Biochemist: The target is a YbaB/EbfC family nucleoid-associated protein from Nocardia: MSDTDPDAALERMMAKVAATQQELAQVRGNGEALGGQVRVTVDIDGRIADLVLDPALHALHLSDVAAAITAAHTTALSWARAAASEIQRDLHEDPCVAAIAHRTAAGGLRKTLARNEPQPIYPDTEQSHPPQVSESGW

The starting minibinder is: SRYEIAEIAILGLLLVLPPSMKEEIIDEVERAIEEAEENGESEDELAEKLFAIAERYYRRYRQ

The two are predicted to dock like this:
């Protein structure tokens, strides 16, 4: 049985989380339409970071250009999401993340908050044992 | 998602924080969730707020 130090596990988890957030902030997805005459770059949230329109587009109806931008954006977003999914998969495979998640029972954050547990004075038992009041121990 | 990453950070902190800091971080997280619902904030906007909360409490705990 390995000895686990919660402070060391927390330090590793916080470092991995911060690194993961930094990687996600740098993700970009690219998409093209009309043979590259429309190029869209998006961030992980789908916000357009760059939009390049070739001058040759002036010969097209605006509705065709609009459709091309929409198509390029959809493609760009799919690539950004795929990259983000790979980065998040690496996080979830990290042993310190897994250890933290197992200790917290991995119930959603809202479930954890909904338990509404007050400041404990003594261990709370859910079995049929009678409660005992202990001296100011934690 | 970015929410899940922030969730992991908060849940990990709840394992180790002293009780007074747990009470504080829970209050801040609950308020952030309530504000997100009231203001129609996206999940990613809430995630940024939760991650910022997690980083502040981690810095306090480390000291």
């Amino acid at each position: 049985m390995s000895d686990t130090d919660p402070d060391a596990a927390l330090e590793r988890m916080m470092a991995k989380v911060a690194a993961t957030q930094q990687e996600l902030a740098q993700v970009r997805g690219n998409g093209e339409a009309l043979g590259g005459q429309v190029r869209v770059t998006v961030d992980i949230d789908g916000r357009i970071a760059d939009l390049v329109l070739d001058p040759a587009l002036h010969a097209l109806h605006l509705s065709d250009v609009a459709a091309a931008i929409t198509a390029a954006h959809t493609t760009a977003l799919s690539w950004a999401r795929a990259a983000a999914s790979e980065i998040q998969r690496d996080l979830h495979e990290d042993p310190c993340v897994a250890a933290i998640a197992h200790r917290t029972a991995a119930g959603g954050l809202r479930k954890t908050l909904a338990r509404n547990e007050p400041q404990p004075i003594y261990p709370d038992t859910e079995q049929s044992h009678p409660p005992q009041v202990s001296e100011s121990g934690w | 998602s970015r929410y899940e990453i922030a969730e992991i950070a908060i849940l990990g902190l709840l394992l180790v924080l002293p009780p007074s800091m747990k009470e504080e971080i829970i209050d801040e997280v609950e308020r952030a969730i309530e504000e997100a619902e009231e203001n129609g904030e996206s999940e990613d906007e809430l995630a940024e707020k939760l991650f910022a909360i997690a980083e502040r409490y981690y810095r306090r705990y480390r000291q």

Structural biologist: The structures and the effect of every mutation are computed predictions, not measurements.

Biochemist: What happens with I5M, L15W, E37Y and Y58R in the binder?

Structural biologist: Together they are predicted to impair binding. Originally, I5, L15 and Y58 lie against the target, and E37 forms a salt bridge with its R110. The variant cannot be placed reliably, and no single mutation can be blamed.

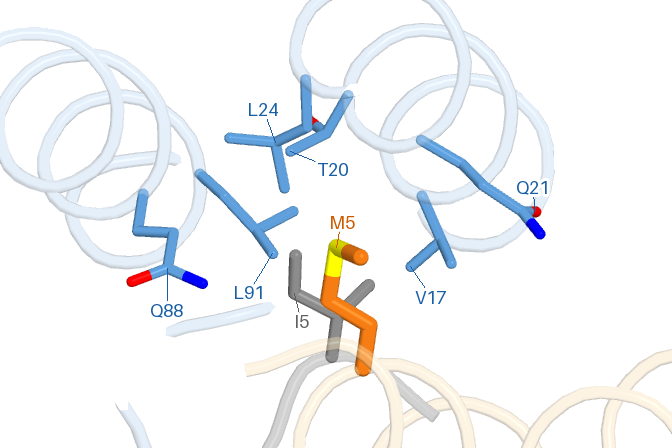
I5M near target V17, T20, Q21 and L91, with the old side chain gray, the new one orange and target residues blue. Dashes in these pictures mark polar contacts in a single prediction; the text follows the consensus of the predictions, so the two can differ.

Biochemist: How does I8L compare with the starting design?

Structural biologist: It is predicted to be harmless. Either isomer rests on target V97 from the first helix, suggesting some freedom of shape. Binder L11 also reaches target G108, but the starting design remains the incumbent.

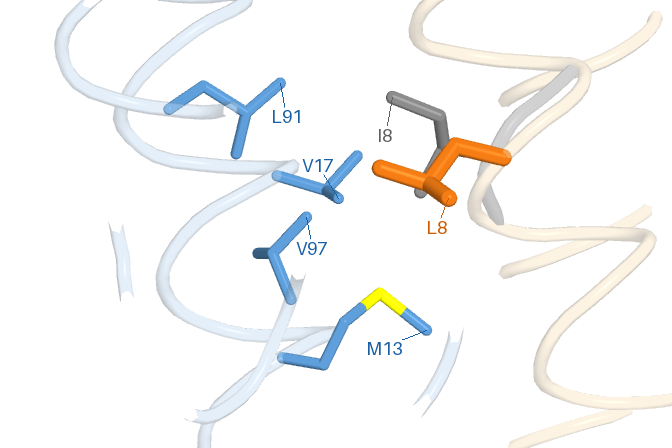
I8L near target M13, V17, L91 and V97, with the old binder overlaid on the new pose.

Biochemist: What about I5W, D44H and Y58F?

Structural biologist: That set is predicted to be harmful. It removes an acid close to target D45, but also adds bulk at position 5 and takes away the tyrosine hydroxyl. With no dependable pose, the cause stays open.

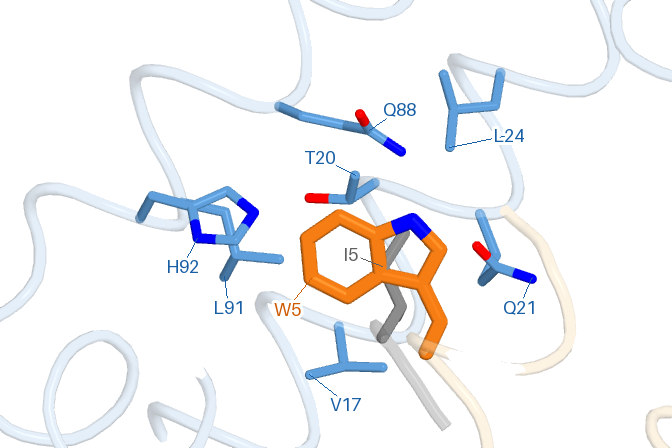
I5W near target V17, T20, Q21 and L91.

Biochemist: And E7L alone?

Structural biologist: It is predicted to impair binding. E7, on the first helix, lies against target G108 and L109 and hydrogen-bonds to the L109 backbone. Leucine's side chain offers no such polar interaction, which may explain why the pose becomes uncertain.

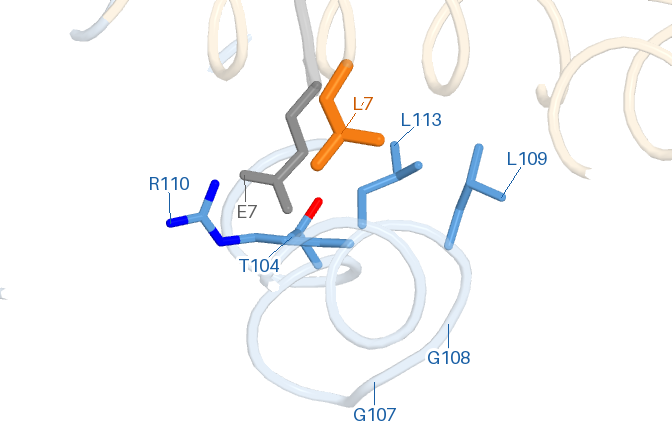
E7L near target G108, L109 and R110.

Biochemist: Suppose we combine Y3E, E7K and G12V?

Structural biologist: The combination is predicted to be harmful. Binder Y3 and G12 only graze the target, while E7K reverses the charge beside its L109. Valine might also crowd the interface, but no clear pose emerges to check.

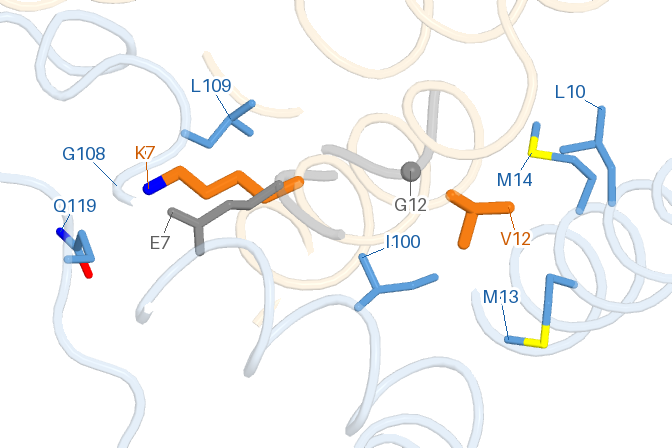
E7K and G12V near target L10, M13, I100 and L109.

Biochemist: What does Y58E do?

Structural biologist: It is predicted to impair binding. On the third helix, Y58 covers target L10, E11 and M14. Glutamate leaves the docking uncertain, plausibly because it removes the ring and brings negative charge toward E11.

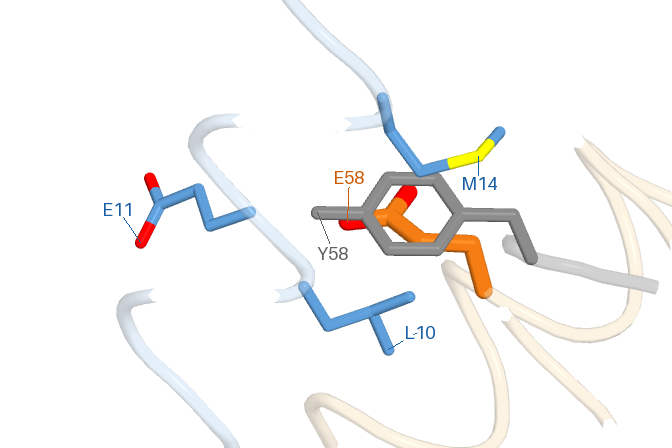
Y58E near target L10, E11 and M14.

Biochemist: How do R2K, E4D and K22A fare?

Structural biologist: They are predicted to be neutral, so the incumbent stays. Lysine keeps R2's salt bridge to target D45 but loses its packing against target L24 and I44. Position 4 gives up a glancing contact with target H92, and position 22 has no steady partner either way.

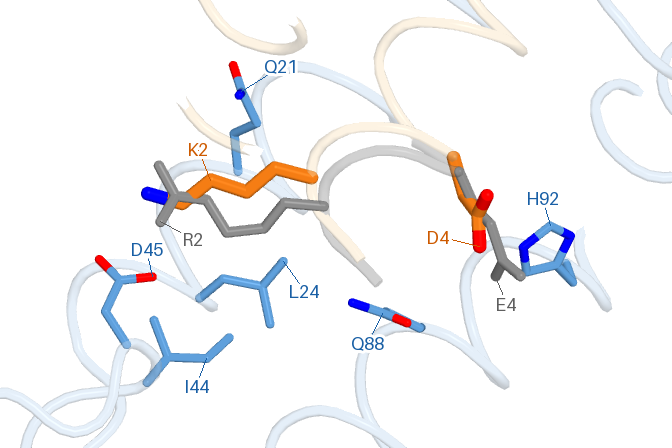
R2K and E4D near target L24, I44, D45 and H92.

Biochemist: And A9R, L11A, L15F and Y58I?

Structural biologist: These are predicted to impair binding. Arginine replaces a small residue facing target M14, alanine shortens a contact with target T104, L109 and T112, and the Y58 ring goes. Any could contribute, since the model finds no convincing arrangement.

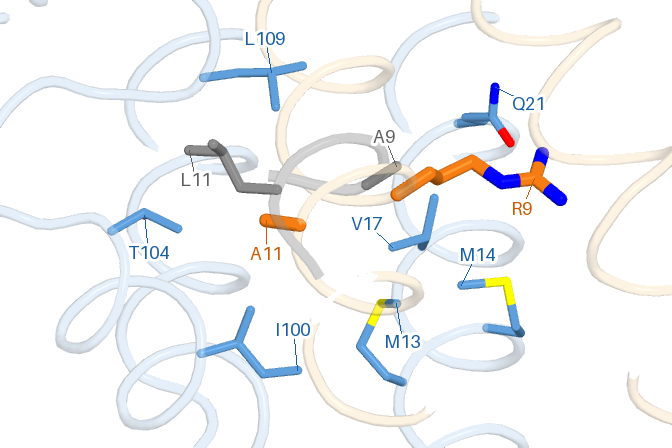
L11A and A9R near target M14, T104 and L109.

Biochemist: What comes of S1D, E7T, L15I and Y61K?

Structural biologist: This variant is predicted to be harmful. It alters the residues that hydrogen-bond to target Q88, L109 and D7, namely binder S1, E7 and Y61. Its placement is too uncertain to say which matters.

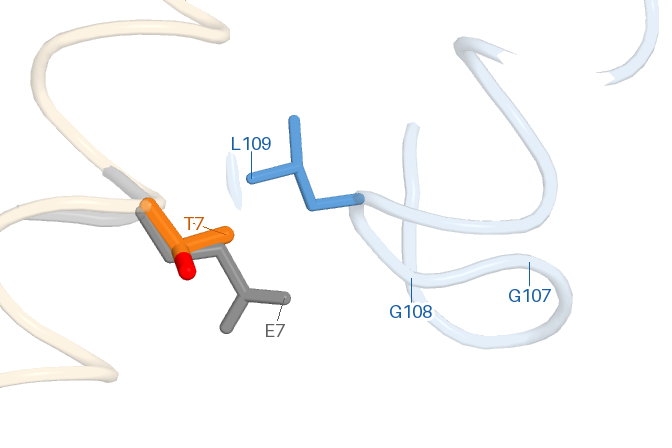
E7T near target G107, G108 and L109.

Biochemist: What about L11K?

Structural biologist: It is predicted to improve binding and becomes the incumbent. Like leucine, lysine rests against target T104 and T112 from the first helix. It gives up L109 but hydrogen-bonds to the backbone of target A105 and G107. Its amine probably suits the carbonyls at this helix end, even though binder R2 loses its salt bridge.

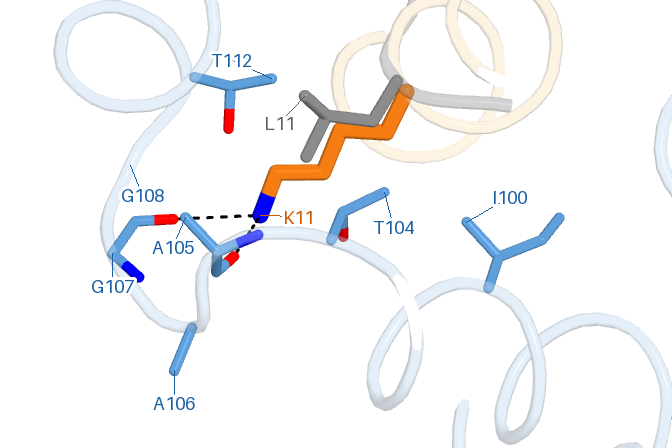
L11K near target T104, A105, G107 and T112.

Biochemist: Now add I5T, L15E and A47G?

Structural biologist: They are predicted to improve binding greatly, and all are kept. T5 touches less of the target than isoleucine but hydrogen-bonds to its Q21, which binder R2 now also engages. E15 trades leucine's packing against target I100, R103 and T104 for a salt bridge with R103. G47 merely brushes Q21. This variant alone cannot divide the credit.

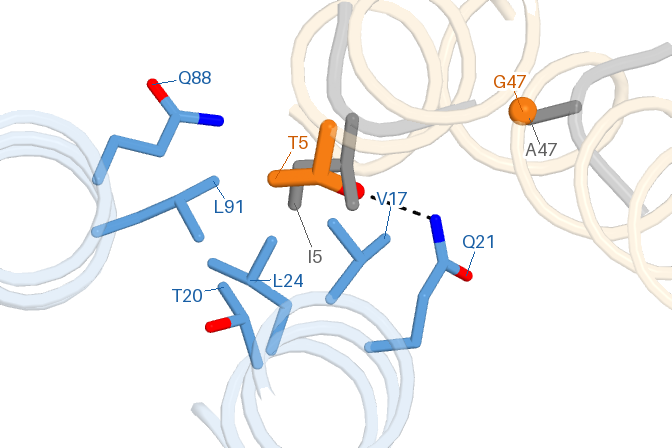
I5T and A47G near target T20, Q21 and L91.

Biochemist: What about E23R, D44E, L46A and E48A on top?

Structural biologist: The group is predicted to be helpful, giving a new incumbent. R23 settles against target P118, which glutamate only skimmed. E44 lies against target I44 and D45, and its extra length may ease charge repulsion. Positions 46 and 48 make little or no contact before or after. No mutation is isolated.

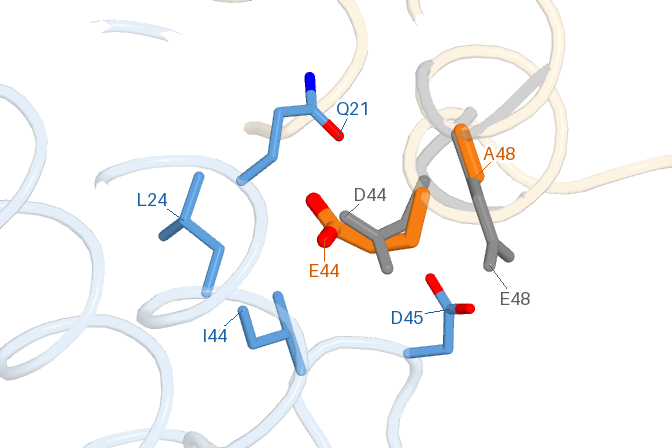
D44E and E48A near target Q21, I44 and D45.

Biochemist: And A6D, P19A, I26S and E45Q?

Structural biologist: They are predicted to impair binding severely. On the second helix, serine loses most of I26's contact with target L113, N116 and E117. Q45 sheds repulsion from target D45, but also a salt bridge with target R47. D6 hydrogen-bonds to target Q21 while R2 loses its hold there, and A19 changes little. Several of these losses could contribute.

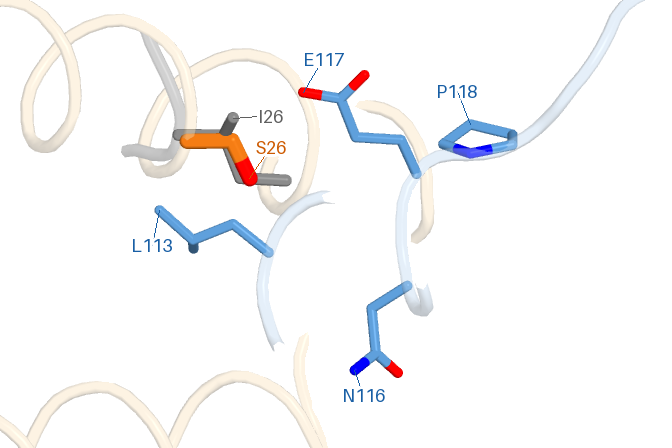
I26S near target L113, N116 and E117.

Biochemist: What does the reversal T5I do?

Structural biologist: It is predicted to be very harmful. Isoleucine keeps threonine's contacts with target V17, T20 and L91 and adds Q21, L24 and Q88, while binder Y3 leaves target L109. More contact is not necessarily better. This isolates a preference for threonine, perhaps for its smaller size or polarity, though the contacts don't settle why.

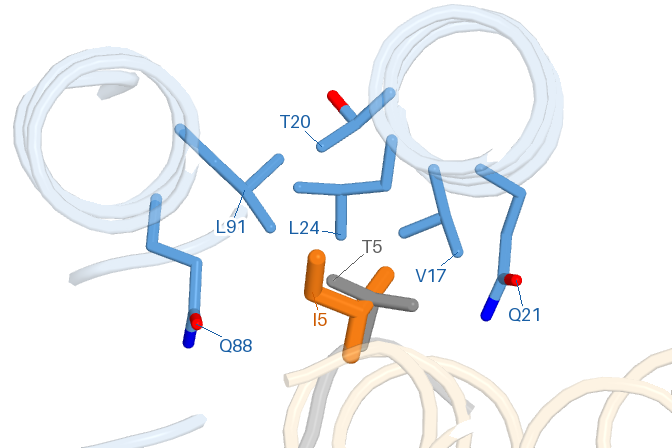
T5I near target V17, T20, Q21 and L91.

Biochemist: How about Y3K?

Structural biologist: It is predicted to leave binding about unchanged, and is not adopted. Tyrosine's contact with target L109 disappears, as does E7's hydrogen bond to that residue. So that bond alone may not explain why E7 matters.

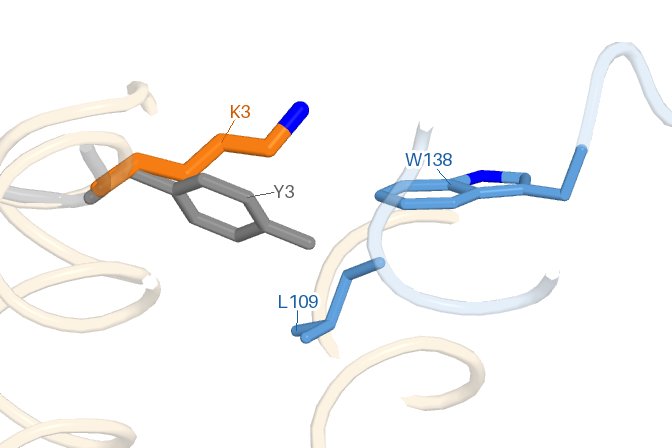
Y3K near target L109 and W138.

Biochemist: And I8V?

Structural biologist: It is predicted to be harmless, and the incumbent stands. Valine keeps target M13 and V97 and swaps L91 for V17, while binder R2 loses a hydrogen bond to target Q21. As with leucine, a similar hydrophobic side chain seems sufficient.

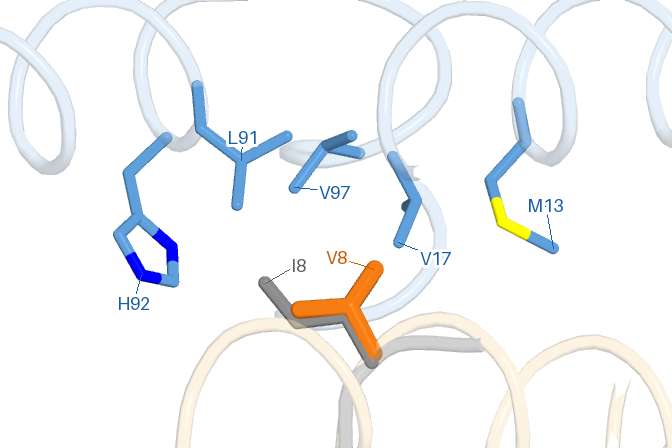
I8V near target M13, V17, L91 and V97.

Biochemist: Which design comes out best overall?

Structural biologist: The one carrying I5T, L11K, L15E, E23R, D44E, L46A, A47G and E48A, predicted to bind far better than the start, with a confidently modelled interface: SRYETAEIAIKGLLEVLPPSMKREIIDEVERAIEEAEENGESEEEAGAKLFAIAERYYRRYRQ

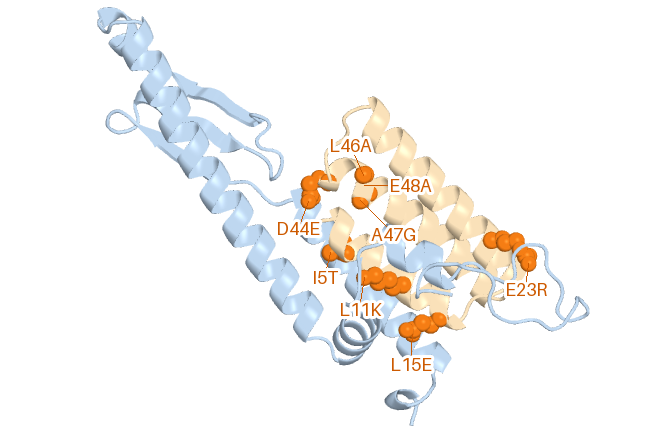
The final complex, with the target pale blue, the binder pale orange and side chains that differ from the start as orange spheres.

Biochemist: What does this target want from a binder?

Structural biologist: On the first helix, the predictions favor threonine at 5, against target V17, T20 and L91, and lysine at 11, near T104 and the adjoining backbone. They favor keeping glutamate at 7, beside target L109, while position 8 accepts isoleucine, leucine or valine. Glutamate at 15 pairs with target R103, though it is only assessed alongside other mutations.

On the other helices, the modelled interface uses hydrophobic I26, V29 and I33 along the target's L109 to L113 stretch, and aromatic F51, Y58 and Y61 along its helix from D7 to Q21. Of these, only Y58 is changed on its own.

The predictions argue against isoleucine at 5, leucine at 7 and glutamate at 58, and less certainly against larger residues at 5 or serine at 26. They favor matching each side chain to its surroundings over simply adding hydrophobic contact.